# Designing a nanobody against a helix-turn-helix protein

The target was a helix-turn-helix domain-containing protein from Planctomycetota, possibly one domain of a longer chain. The binder was a nanobody of 124 residues.

Target sequence: MNAWKRWLMQNNADNKLLLNVREAAGLLGISRSFLYELTAKPDFPVPPIQIGAKIMFNKRKWLKWIEMDCPKTREKFEQLQKVGK

Starting nanobody: DVQLVESGGGLVQPGGSLRLSCAYSGSTYNILGMDWYRQAPGKERELVAGIEIDDTDPADSTNYADSVKGRFTISRDSAKNTVYLQMNSLKPEDTAVYYCNAPYVRNNRVGKYWGQGTQVTVSS

A model of the two together, with the target as the first chain:
């Protein structure tokens, strides 16, 4: 199943989707462990959202972050979004 | 709060094997997984292997650094609150202090609990 393509189509039609850890890490081609390491940094551009004992990520922000070549800090991400509109 | 205690380190010849243990205790409800890191003298700490701690997933999700794939195996025994790292075909470059680490979530932030480390020395 090409879940990536289906997931992208849903994002274009529904702007309320969240990513779980597996999905977020999968989009980067990295492990869950490495994703936890990245998101533990307080200035990571897309802050995690806690739901109970789990974390999720805003899908639109995650995809936008990737589109902008994964800037390393929240400040840089915000700067790039202003320049790109 | 979570306490992590590593054990099983030691001196071993190249090609040998060791099994590290990480016993965890305390308030573990918000633990996202368990990872092994290592740090050799003068180098940065690096991820070695990880395992998800999620009783709702019937298959444990594991991951490994490329340098240890096929040689190291991470596993857990939830009844004993212990995670293991089986290290086979050890090489001198595996010499390091090995740390158990537990990522957790609190107040929309990911944090990490760390053990104190156990020395592994691979020397001929």
């Amino acid at each position: 199943m090409n879940a990536w393509k289906r997931w992208l189509m849903q994002n274009n039609a529904d702007n309320k989707l969240l990513l779980n850890v597996r999905e977020a890490a999968g989009l980067l081609g990295i492990s869950r462990s490495f994703l936890y390491e990245l998101t533990a940094k307080p200035d990571f551009p897309v802050p995690p959202i806690q739901i109970g004992a789990k974390i999720m990520f805003n899908k639109r922000k995650w995809l936008k972050w990737i589109e902008m070549d994964c800037p390393k800090t929240r400040e840089k991400f915000e700067q790039l979004q202003k320049v790109g509109k | 709060d979570v306490q992590l205690v590593e054990s099983g380190g030691g001196l071993v010849q190249p090609g040998g094997s060791l099994r590290l243990s990480c016993a965890y205790s305390g308030s573990t409800y918000n633990i996202l997984g368990m990872d092994w890191y290592r740090q050799a003298p003068g180098k940065e700490r690096e991820l070695v292997a990880g395992i998800e701690i999620d009783d709702t997933d019937p298959a444990d999700s594991t991951n490994y650094a490329d340098s240890v794939k096929g040689r190291f195996t991470i596993s857990r025994d939830s009844a004993k609150n212990t995670v293991y790292l089986q290290m086979n075909s050890l090489k001198p470059e595996d010499t390091a202090v090995y740390y158990c680490n537990a990522p957790y979530v609190r107040n929309n932030r990911v944090g990490k609990y760390w053990g104190q480390g156990t020395q592994v020395t691979v020397s001929s």

The site had a helical part, including target Arg22, Arg32, Ser33, Tyr36, Glu37 and Ala40, and a strand-and-loop part, including Gln50, Ala53, Lys54 and Ile55. The nanobody's CDR1 and CDR2 loops and nearby framework met mainly the helices, while CDR3 reached across both parts. Residues are numbered sequentially along each chain, without an antibody numbering scheme.

All structures and binding outcomes here were computed, and none was measured in an experiment. Each trial edited the incumbent, the best design up to that point, and was compared with it.

## Trial 1

K112L, placed in the starting design, shifted predicted binding favorably. In CDR3, Lys112 had packed against target Glu37; leucine lay against target Ala40 instead, and binder Leu32 gained contact with target Ile55. A nonpolar side chain probably suited the alanine's methyl group better than a charged one. The edit was carried forward.

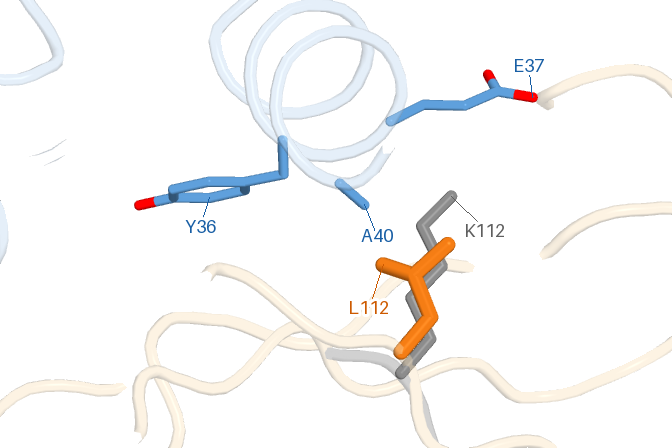
K112L beside target Tyr36, Glu37 and Ala40, with the old side chain gray, the new one orange and target residues blue. The close-ups each come from a single predicted structure, whose polar contacts are dashed; only those that persist from model to model count as bonds in the text.

## Trial 2

Under G33D, predicted affinity fell sharply. Gly33 in CDR1 had made no steady target contact, and with aspartate the complex could not be modelled confidently. There may have been no room for a charged group near target Tyr36, but no reliable contacts were available to confirm this.

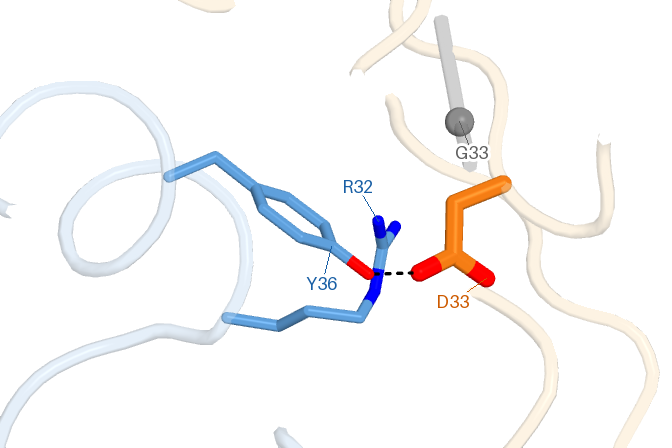
G33D with target Arg32 and Tyr36.

## Trial 3

G33A+G111T was predicted to be favorable. Binder Ala33 packed on target Tyr36, where glycine had offered no side chain, and binder Leu112 now reached that ring as Val110 left it. Position 111 in CDR3 made no steady contact before or after. A methyl group plausibly fitted where aspartate had not, although neither edit was tested alone. Both entered the incumbent.

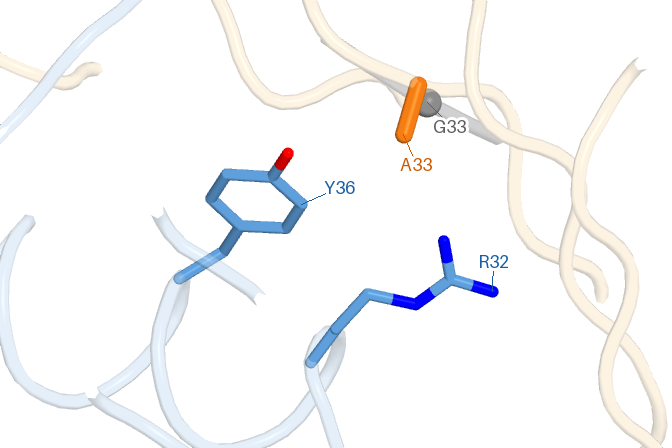
G33A with target Arg32 and Tyr36.

## Trial 4

Modelled binding after V105Y+R109L deteriorated greatly. Like the valine before it, Tyr105 in CDR3 packed on target Gln50 and Ile55, and it added packing and a backbone hydrogen bond at target Pro48. However, binder Asn107 lost its backbone hydrogen bond to Gln50, and CDR1 lost contact with target Ala53 and Lys54. Binder Leu109 only grazed target Pro42, on which arginine had rested. The bulky ring may have displaced its neighbors.

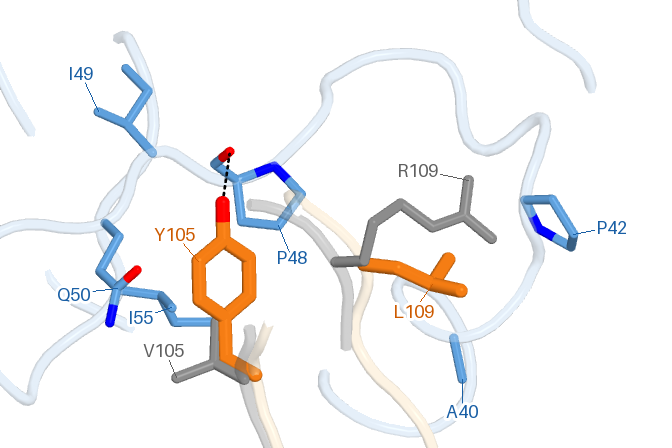
V105Y+R109L with target Ala40, Pro42, Pro48, Ile49, Gln50 and Ile55.

## Trial 5

With E52D+Y104F applied, binding was expected to persist about unchanged. Glu52 in CDR2 had formed a salt bridge with target Arg32, a hydrogen bond with target Tyr36, and packing against both. The shorter aspartate kept only the salt bridge, suggesting that charge mattered most. Binder position 104 had no steady contact with either ring. The incumbent stayed.

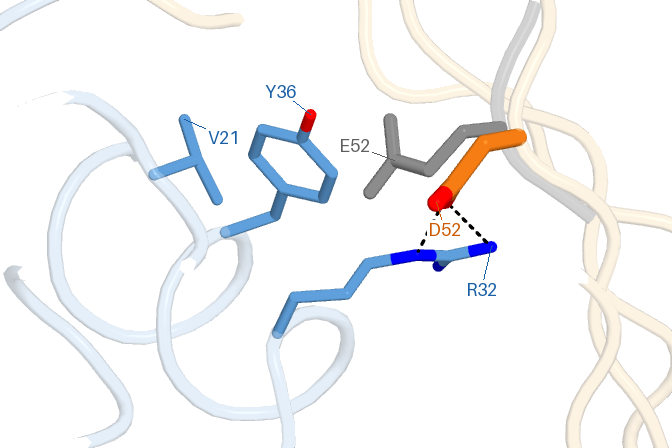
E52D with target Val21, Arg32 and Tyr36.

## Trial 6

E52D+N107G, placed in the incumbent, left predicted binding about where it was. Binder Asp52 again paired with target Arg32. Gly107 in CDR3 retained the hydrogen bond that asparagine had made to target Gln50. Because that bond used the binder's backbone, the side chain was apparently dispensable.

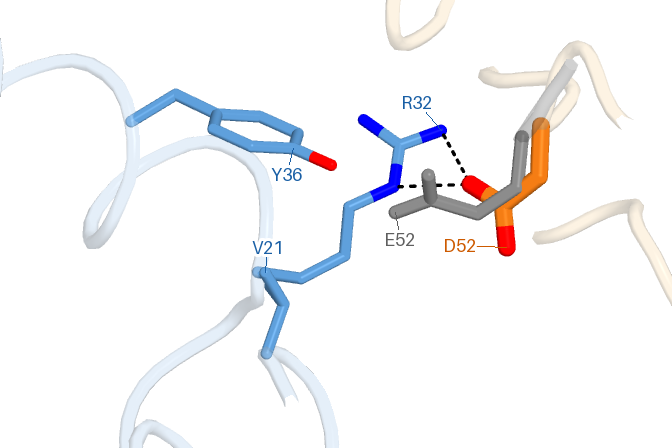
E52D with target Val21, Arg32 and Tyr36.

## Trial 7

Under N30K+R109L, computed affinity dropped steeply. Position 30 in CDR1 merely brushed target Gln50 as either asparagine or lysine, while binder position 109 lost its packing on target Pro42. These small changes hardly explained the drop. R109L had now appeared in two large losses, making it a suspect, though never in isolation.

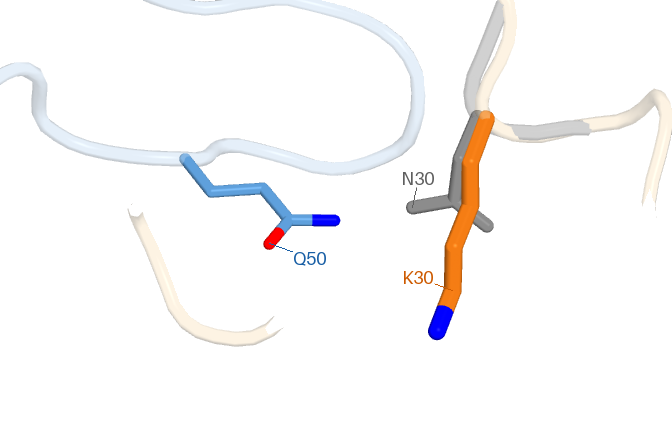
N30K near target Gln50, with the old binder laid onto the new pose.

## Trial 8

The predicted effect of L32A+E52A was unfavorable. Leu32 in CDR1 had spanned target Tyr36, Lys54 and Ile55, whereas alanine reached only Tyr36. Binder Ala52 made no steady contact, giving up the salt bridge to target Arg32 that aspartate had preserved. Lost packing, lost charge pairing or both could have been responsible.

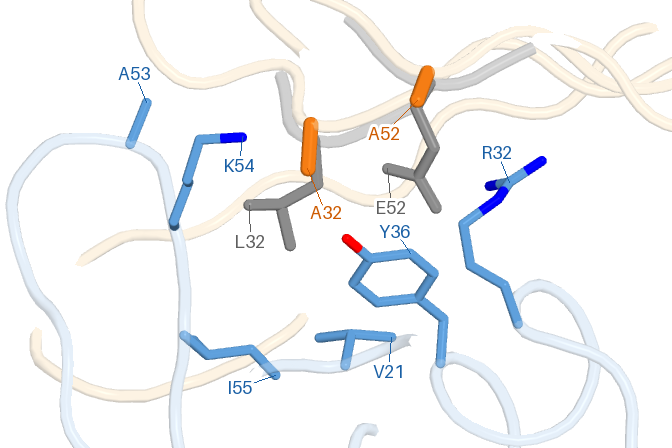
L32A+E52A with target Val21, Arg32, Tyr36, Ala53, Lys54 and Ile55.

## Trial 9

Predicted binding after D35S+L112F deteriorated. Binder Ser35 kept aspartate's hydrogen bond to target Ser33, and binder Phe112 covered target Tyr36, Glu37 and Ala40, as leucine had. Elsewhere, the binder lost salt bridges to target Arg32 and Lys54 and gained others at Arg22. The larger ring or the missing charge may have shifted the fit.

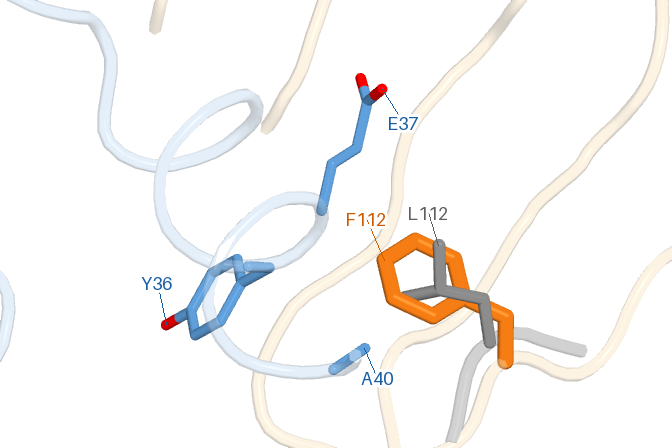
L112F with target Tyr36, Glu37 and Ala40.

## Trial 10

With L32I+N108W applied, binding was expected to weaken greatly. Binder Ile32 kept target Tyr36 and Ile55 but lost Lys54. Asn108 in CDR3 had bonded to target Gln50 through both backbone and side chain; tryptophan kept the backbone bond and packed on target Ile49 and Gln50. The added bulk may have been a poor substitute for the amide's hydrogen bond, though the change at position 32 could also have contributed.

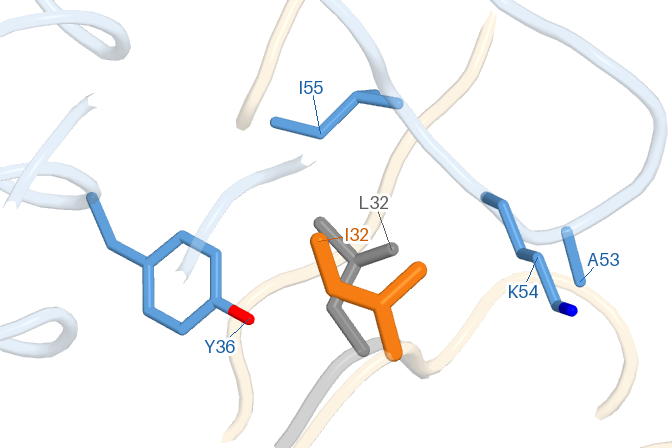
L32I with target Tyr36, Ala53, Lys54 and Ile55.

## Trial 11

V105Y+N108M shifted the incumbent's predicted binding very unfavorably. Binder Met108 lost asparagine's hydrogen bonds to target Gln50 and only skimmed target Pro47 and Pro48. Binder Tyr105 bonded to the target backbone at Pro48 and Gln50, but the Asn107 bond and the CDR1 contacts disappeared as in trial 4. That repetition suggested that tyrosine disturbed the fit along the strand.

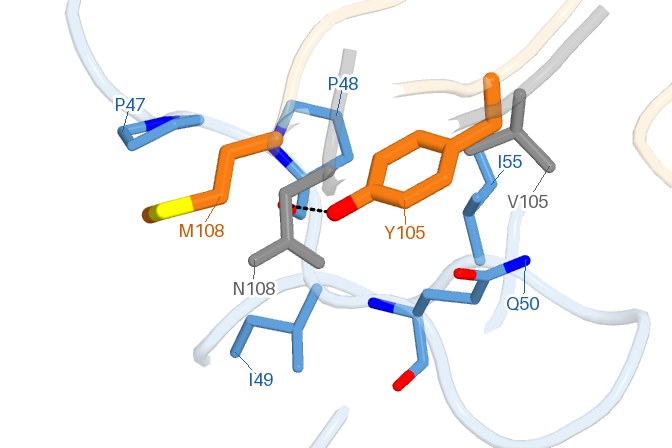
V105Y+N108M with target Pro47, Pro48, Ile49, Gln50 and Ile55.

## Trial 12

Under Y29F+E52D, predicted affinity held roughly steady. Phe29 in CDR1 packed on target Ala53 as tyrosine had, so the hydroxyl seemed unnecessary. Binder Asp52 once more kept its salt bridge to target Arg32. Neither edit was adopted.

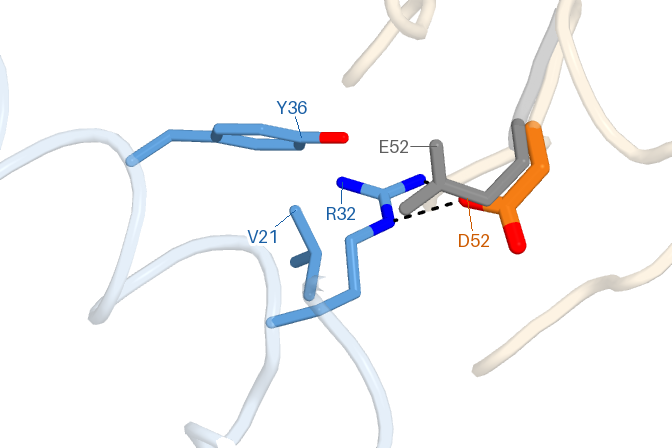
E52D with target Val21, Arg32 and Tyr36.

## Trial 13

Y29F+L112V was computed to be unfavorable. Binder Val112 made only marginal contact with target Tyr36, Glu37 and Ala40, where leucine had packed, and binder Phe29 loosened from target Ala53. Since Y29F had been tolerated in trial 12, valine's shorter reach was the likelier cause.

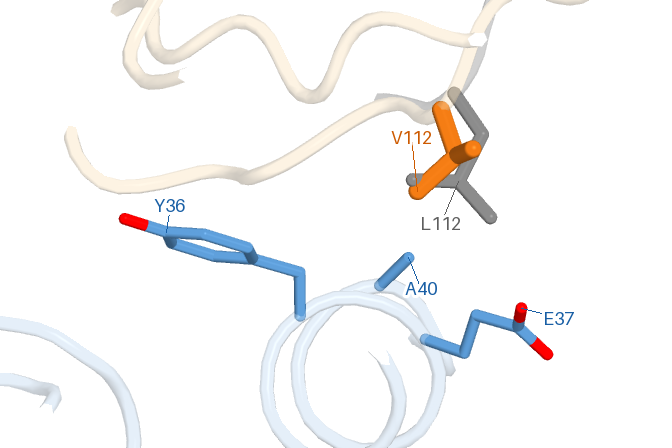
L112V with target Tyr36, Glu37 and Ala40.

## Trial 14

Modelled binding after E52D alone remained comparable. Binder Asp52 gave up glutamate's packing and its hydrogen bond to target Tyr36 but still paired with target Arg32. This single edit supported the earlier inference that either acidic residue could serve.

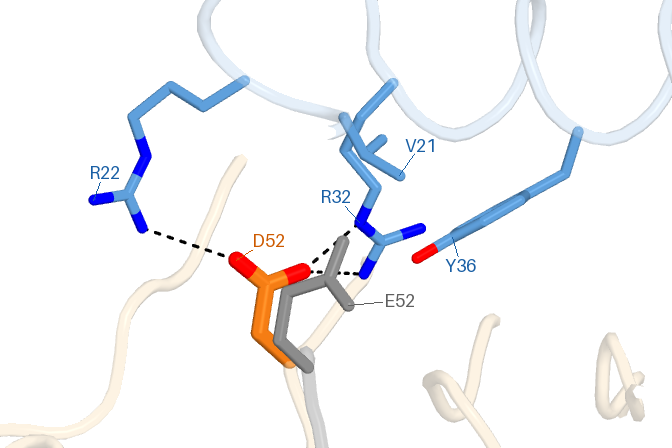
E52D with target Val21, Arg22, Arg32 and Tyr36.

## Trial 15

With N30T applied, binding was expected to stay much the same. Binder Thr30 packed on target Ala53, whereas asparagine had only brushed target Gln50. Binder Tyr29 lost its own contact with Ala53, so the exchange may have cancelled out. The incumbent stayed.

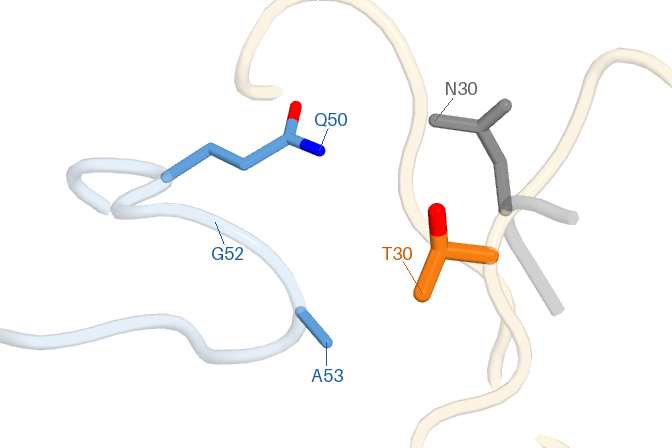
N30T with target Gln50, Gly52 and Ala53.

## Trial 16

P103Y+R106Y, placed in the incumbent, shifted predicted binding sharply for the worse. Tyr103 in CDR3 packed on target Tyr36 as proline had, and binder position 106 remained marginal to target Gln50. However, binder Leu112 lost Tyr36, and framework Leu47 lost target Ser33. A large ring replacing compact, rigid proline may have crowded the helix, although R106Y could not be excluded.

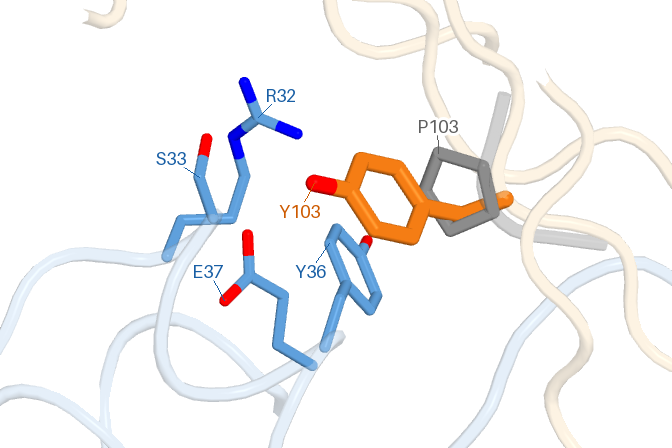
P103Y with target Arg32, Ser33, Tyr36 and Glu37.

## Trial 17

Under N30T+I31L, predicted affinity rose. Binder Thr30 again took over target Ala53 from Tyr29, and framework Asp60 gained a salt bridge with target Arg22. Binder position 31 made no steady target contact before or after. Since N30T alone had been neutral, I31L appeared to matter, by itself or with threonine, perhaps by reshaping CDR1. Both edits were carried forward.

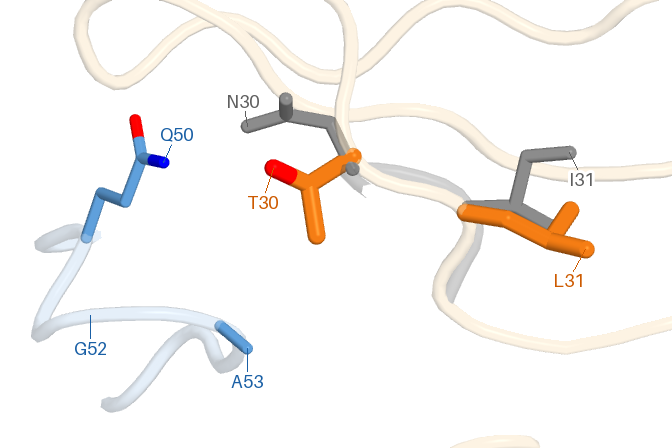
N30T+I31L with target Gln50, Gly52 and Ala53.

## Trial 18

The predicted effect of T56S+P103L was strongly unfavorable. Thr56 in CDR2 had only grazed target Lys54, while binder Pro103 had packed on target Tyr36. The variant gave no reliable complex, so its contacts could not be read. Both replacements of this proline had accompanied large losses, suggesting a need for its shape or rigidity, though neither was tested alone.

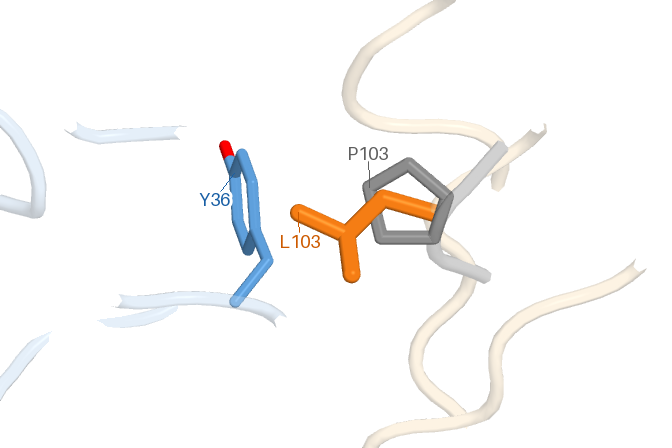
P103L near target Tyr36, with the variant laid onto the earlier design's pose.

## What this target wants from a binder

The best design came from trial 17 and carried N30T+I31L+G33A+G111T+K112L. It was predicted to bind far better than the start, with moderate confidence in the modelled interface.

Final nanobody: DVQLVESGGGLVQPGGSLRLSCAYSGSTYTLLAMDWYRQAPGKERELVAGIEIDDTDPADSTNYADSVKGRFTISRDSAKNTVYLQMNSLKPEDTAVYYCNAPYVRNNRVTLYWGQGTQVTVSS

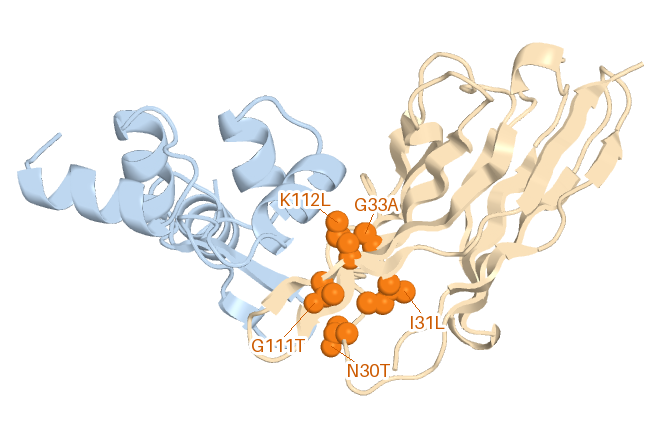
The whole final complex, with the target pale blue, the binder pale orange and side chains differing from the start as orange spheres.

The predictions favored closely fitting nonpolar side chains around target Tyr36: binder Leu32, Ala33, Pro103 and Leu112. Leu32 also reached target Lys54 and Ile55, and Leu112 covered target Glu37 and Ala40. Nearby in CDR1, Thr30 against target Ala53 was favored when paired with Leu31.

At the target's arginines, the predictions favored acidic partners. Either glutamate or aspartate served at binder position 52 opposite Arg32. In the final model, binder Asp35 also paired with Arg32, and binder Asp57 and Asp60 with Arg22. Along the strand, they favored compact binder Val105 against target Gln50 and Ile55, with hydrogen bonds to Gln50 from binder Asn108 and the backbone at position 107.

The clearest thing to avoid was aspartate at binder position 33. Paired edits also argued, less directly, against larger residues at binder positions 103, 105 and 108, leucine at 109, valine or phenylalanine at 112, and trimming both 32 and 52 to alanine. Added bulk did not pay in these predictions when it cost existing hydrogen bonds and packing.